# Substitutions in an antibody Fv modelled against GreA

The target is the bacterial transcription elongation factor GreA: MDNHNDKIQFTPSGLEELKTELTELKDLKLPSAIERVARARDFGDLSENAEYHAAKEELSFIEGRLEELEDIIAKAQVVGSPSHGSIDIGCKVTIDLNGSEHTYEIVGDWEADPLKKKISHTSPLGQALLGKKKGESVEFEAPAGKVVYKIKKIH

The starting binder is an antibody Fv: VH: QVQLVQSGAEVKKPGASVKVSCKASGYTFTNYNMHWVRQAPGQGLEWMGYIYAGDGDKKYAQNFQDRVTMTRDTSISTAYMELSRLRSDDTAVYYCARLIYIDGYFAGFEYWGQGTTVTVSS VL: DIVMSQSPSSLSASVGDRVTITCKSSQSLKIRGFVYDYLAWYQQKPGKSPKLLIYWADTLDSGVPDRFSGSGSGTDFTLTISSLQPEDFATYYCQQLLSELTFGQGTKLEIK

Binder residues are marked HC (heavy chain) or LC (light chain), and unmarked residues belong to GreA. Numbering is sequential along each chain, not by an antibody scheme.

The site includes a turn at P143 and A144 that leads into a strand running from G145 to Y149. Beside it, I95, L97, Y104, L125 and Y149 form a hydrophobic patch. The heavy chain faces these features, while the light chain lies mainly over the region around P114 and P124. None of these binders has been made or assayed, and every structure and binding effect is a prediction. Each variant is compared with its parent, the best design up to that point.

Variant 1. HC G104→L is expected to enhance affinity. The glycine offers only a backbone hydrogen bond to target Y149, whereas leucine lies against target I95, L97, Y104, L125 and Y149. Covering this hydrophobic patch probably outweighs the lost bond. HC N31 also gains a hydrogen bond to target N98. This variant becomes the parent.

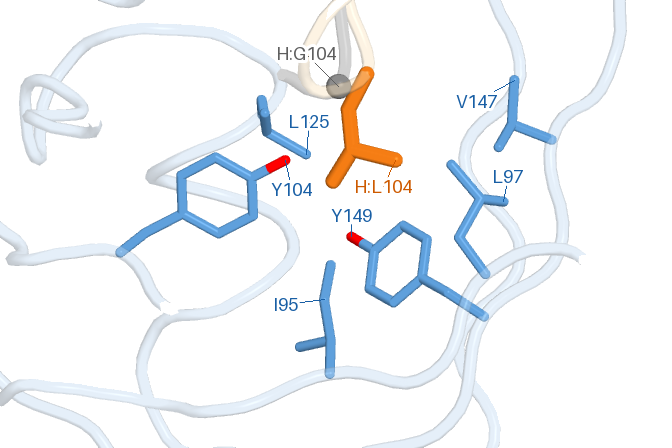
HC G104→L near target I95, L97, Y104, L125 and Y149, with the old residue gray, the new one orange and the target's residues blue. In every panel, a dashed line is a polar contact in that particular model; the text goes by what most predictions agree on, which may be fewer bonds.

Variant 2. With HC D57→T and LC I31→E together, predicted affinity is higher. HC D57 forms a salt bridge with target K146 but sits close to the like charge of E141. Threonine keeps hold of K146 through a hydrogen bond and plausibly relieves that repulsion. LC E31 rests on target P124, as the isoleucine does. Elsewhere, LC Y36 gains a hydrogen bond to target D113, and HC N31 loses its bond to N98. Neither substitution can be credited alone, and both are carried forward.

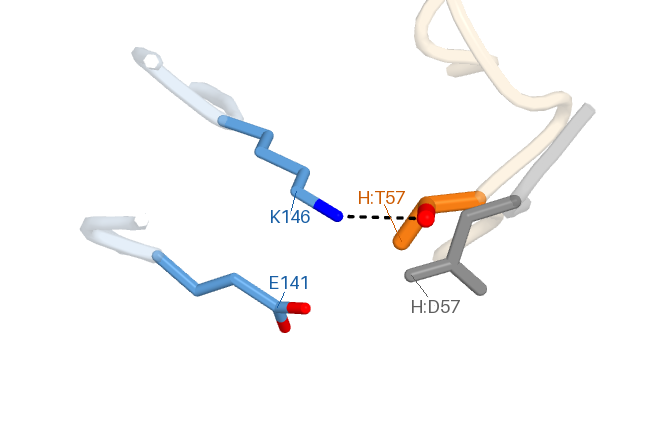
HC D57→T beside target E141 and K146.

Variant 3. Pairing LC R32→D with LC E100→G lowers predicted affinity. The arginine lies against target T122, while the shorter aspartate only grazes S123 and P124, and the bond from LC Y36 to target D113 disappears. LC position 100 has little contact with target P143 either way. An added negative charge near target D109 may be unfavorable, though the glycine could also loosen its own loop. The parent stays.

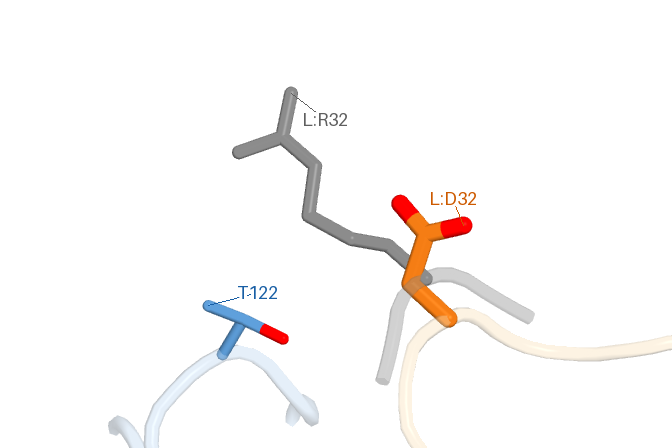
LC R32→D beside target T122.

Variant 4. HC T57→D combined with HC F106→L is expected to reduce affinity sharply. In the parent, HC T57 hydrogen-bonds to target K146, and the HC F106 ring covers A142, A144, G145 and V147. The variant cannot be placed reliably on GreA, so its contacts are unknown. Earlier designs accommodate HC D57, which casts suspicion on the loss of the ring without isolating it. Neither change is kept.

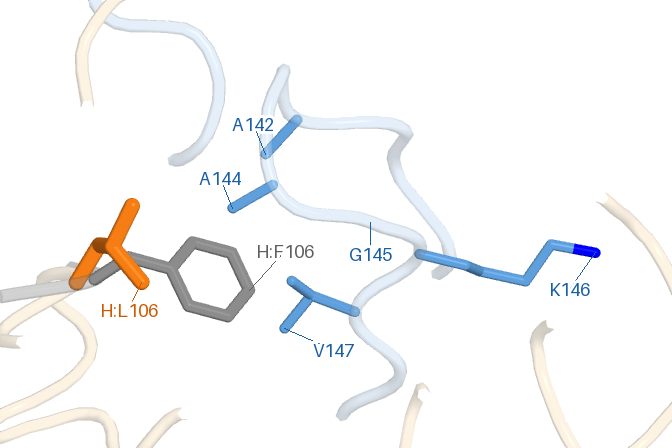
HC F106→L with target A142, A144, G145, K146 and V147.

Variant 5. Predicted affinity is lower for HC L104→P. Proline still meets target Y104 and L125 but gives up I95, L97 and Y149. Neighboring contacts shift too: HC D103 gains a hydrogen bond to target H102, while HC Y105 leaves L125 and LC W56 leaves L115. The compact ring probably covers too little of the patch and may reshape the loop. Leucine is retained.

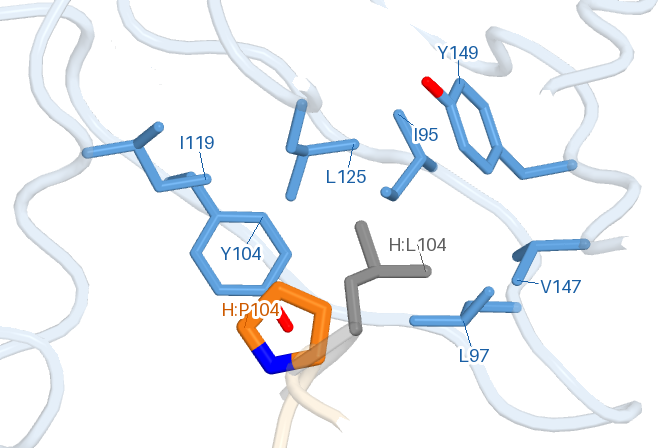
HC L104→P among target I95, L97, Y104, L125 and Y149.

Variant 6. HC N33→D gives much lower predicted affinity. Aspartate preserves the contact with target G145 and the hydrogen bond to the K146 backbone, but no longer nestles against K146. HC H35 also loses its packing against target A144, and LC Y36 its bond to D113. These modest shifts hardly explain so large a drop. Since the two side chains are similar in shape, the cost may come from partly burying a charge. The parent is unchanged.

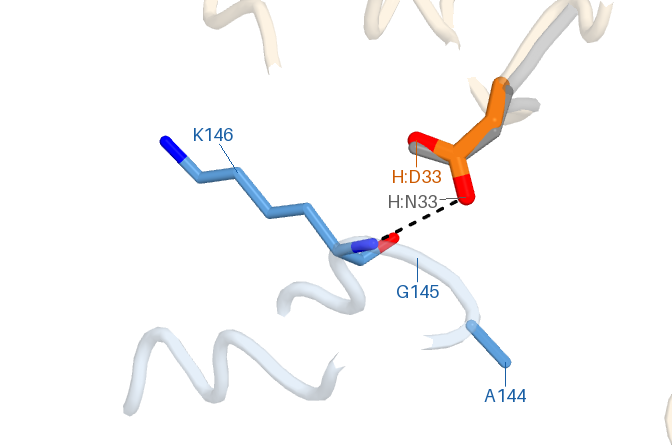
HC N33→D next to target A144, G145 and K146.

Variant 7. For HC Y101→Q, predicted affinity is higher. Tyrosine presses against target V147, whereas glutamine only brushes L97, N98 and V147. Meanwhile, HC D103 gains a hydrogen bond to target H102. A slimmer, more flexible side chain may let the loop settle better, so less contact at one position need not be a loss overall. This variant is the new parent.

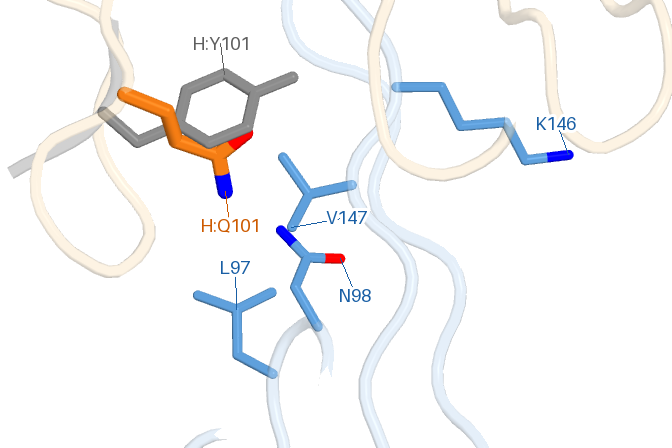
HC Y101→Q with target L97, N98, K146 and V147.

Variant 8. LC E31→M is expected to reduce affinity. Both side chains rest on target P124 and nothing else shifts, so the contacts do not explain the result. Glutamate may simply suit a partly exposed position better than a hydrophobic residue does, a reading consistent with variant 2. The glutamate stays.

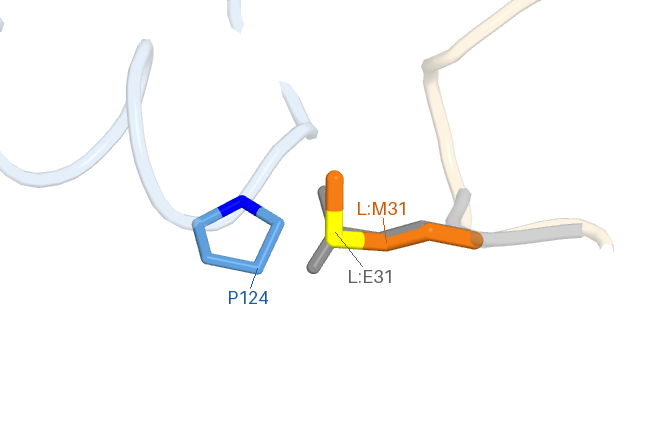
LC E31→M beside target P124.

Variant 9. Together, HC N31→D and HC Y105→Q lower predicted affinity. HC position 31 meets target N98 in either form. The tyrosine, however, spans target P114 and L125, while glutamine scarcely reaches L125. HC D103 also loses its bond to target H102, and HC L104 its contact with Y149. The ring may brace the loop against this nonpolar surface, although the new charge could share the blame. The pair is set aside.

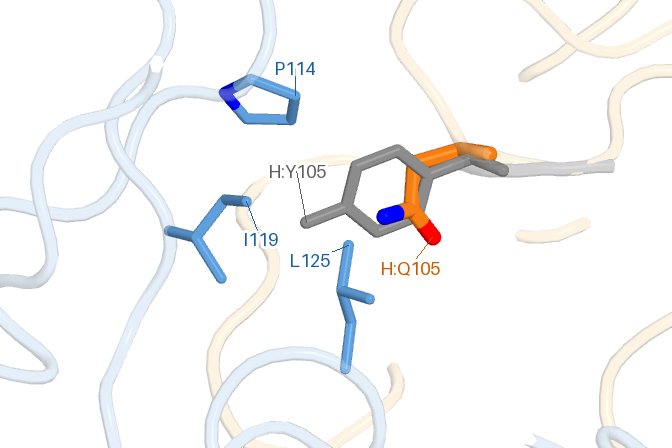
HC Y105→Q near target P114, I119 and L125.

Variant 10. LC V35→P leaves predicted affinity essentially unchanged. Valine skims target A112, D113 and P114, and proline sits more closely against P114. That small gain in contact apparently counts for little, or is offset by a more constrained backbone. The parent keeps its valine.

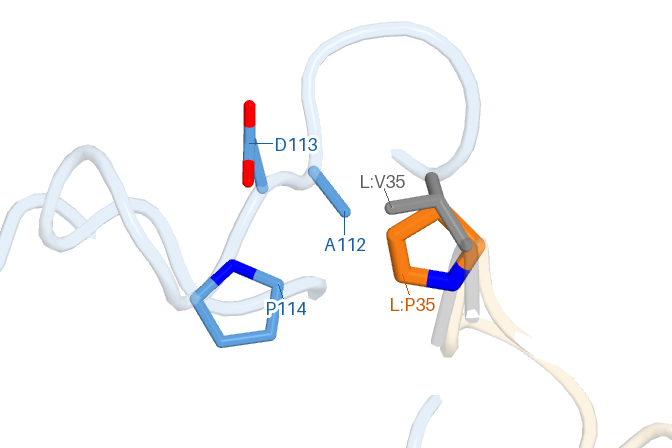
LC V35→P alongside target A112, D113 and P114.

Variant 11. HC Y52→G is expected to reduce affinity greatly. The tyrosine lies across target K146 and V148, while glycine makes no lasting contact. HC Y50 also loses its packing against target A144, and HC T57 against K146. The ring probably both covers the strand, including the nonpolar stem of the lysine, and supports its own neighbors. Tyrosine is retained.

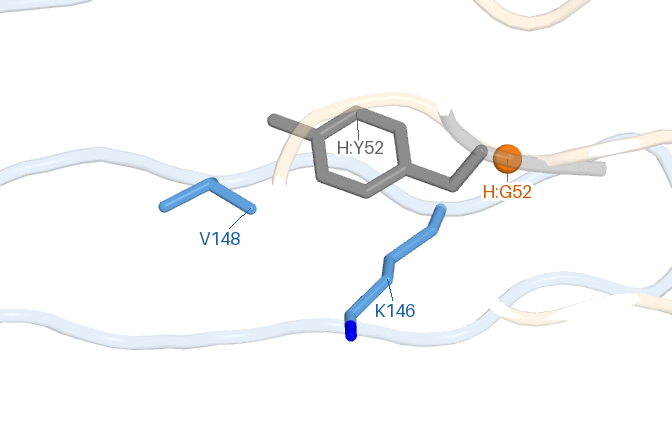
HC Y52→G with target K146 and V148.

Variant 12. With HC L104→I and HC F106→S, predicted affinity is far lower. Isoleucine holds target L97, Y104 and L125 but misses I95 and Y149. Serine retains only a faint contact with target A144, where phenylalanine covers the turn. HC Y105, LC Y36 and LC W56 lose contacts as well. Poorer packing at both positions is the likely cause, but their shares cannot be separated. The parent stands.

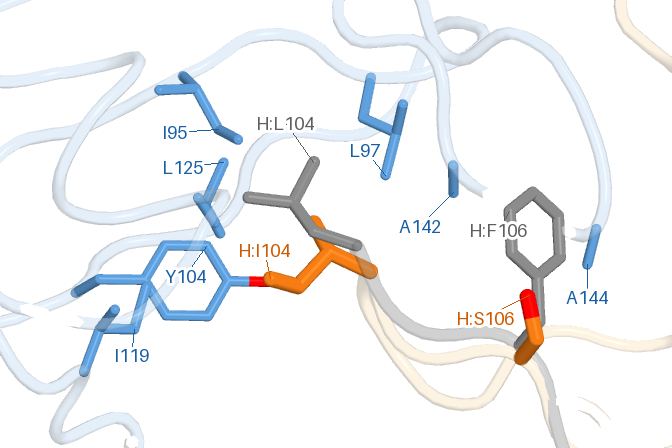
HC L104→I and HC F106→S with target I95, L97, Y104, L125, A142 and A144.

Variant 13. Predicted affinity falls with LC G33→Y. Glycine sits lightly against target D109, A112, S120, T122 and S123. Tyrosine makes closer contact with T122, S123 and P124, but LC E31 loses P124, LC R32 loses T122, and HC D103 no longer lies against target K117. The bulky ring seems to gain its place by displacing its neighbors. Glycine stays.

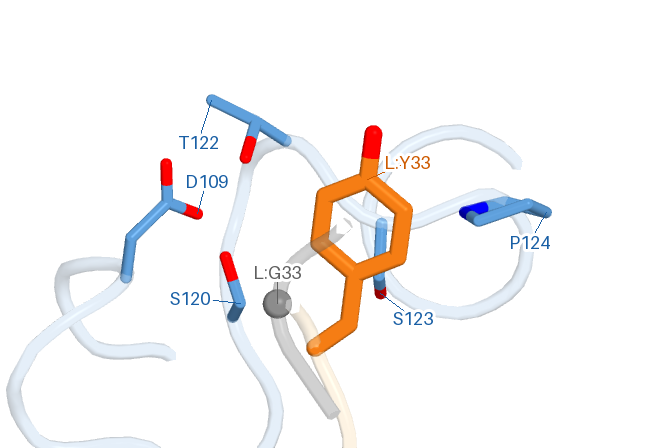
LC G33→Y near target D109, S120, T122, S123 and P124.

Variant 14. HC L104→V is expected to reduce affinity. Valine touches target L125 and V147 but loses I95, L97, Y104 and Y149. It is shorter than leucine and branches closer to the backbone, so it probably cannot reach across the patch. The parent keeps leucine.

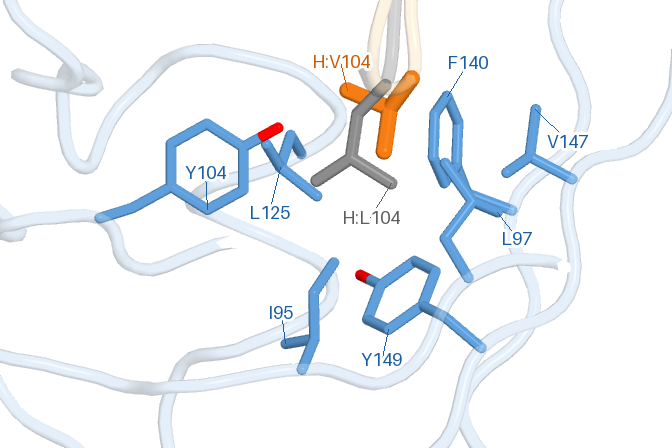
HC L104→V among target I95, L97, Y104, L125, V147 and Y149.

The best design overall is variant 7, which carries HC D57→T, HC Y101→Q, HC G104→L and LC I31→E. Its predicted affinity is much higher than that of the starting binder, and its interface is modelled with moderate confidence.

Its sequence is: VH: QVQLVQSGAEVKKPGASVKVSCKASGYTFTNYNMHWVRQAPGQGLEWMGYIYAGDGTKKYAQNFQDRVTMTRDTSISTAYMELSRLRSDDTAVYYCARLIQIDLYFAGFEYWGQGTTVTVSS VL: DIVMSQSPSSLSASVGDRVTITCKSSQSLKERGFVYDYLAWYQQKPGKSPKLLIYWADTLDSGVPDRFSGSGSGTDFTLTISSLQPEDFATYYCQQLLSELTFGQGTKLEIK

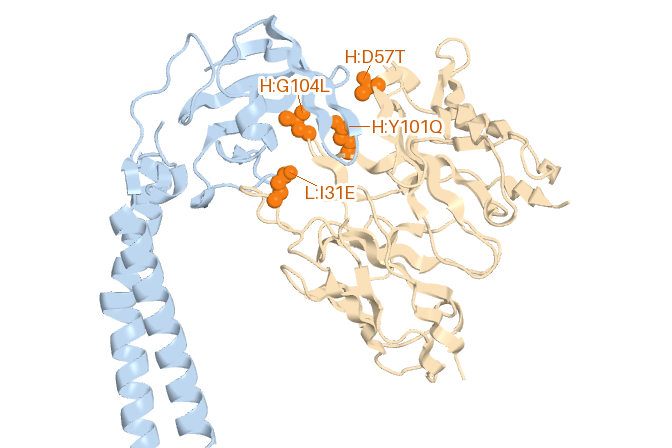
The final complex, with GreA pale blue, the binder pale orange and the side chains that differ from the start shown as orange spheres.

Against this site, the predictions favor a nonpolar center supplied by the heavy chain. Leucine at HC 104 suits the hydrophobic patch better than glycine, proline or valine, and HC 52 calls for a broad side chain such as tyrosine over target K146 and V148. The rings of HC F106, on the A144 turn, and HC Y105, on target P114 and L125, also look worth keeping, though that evidence comes only from paired substitutions.

Around this center, the predictions favor polar residues: neutral asparagine at HC 33, glutamine at HC 101 and glutamate at LC 31. Paired changes also lend support to threonine at HC 57 and to arginine at LC 32, which forms a salt bridge with target D109 in the final model. LC 35 accepts either valine or proline. The changes to avoid are a negative charge at HC 33, a bulky ring at LC 33, and smaller side chains in place of those that cover the patch, the turn and the K146 and V148 face of the strand.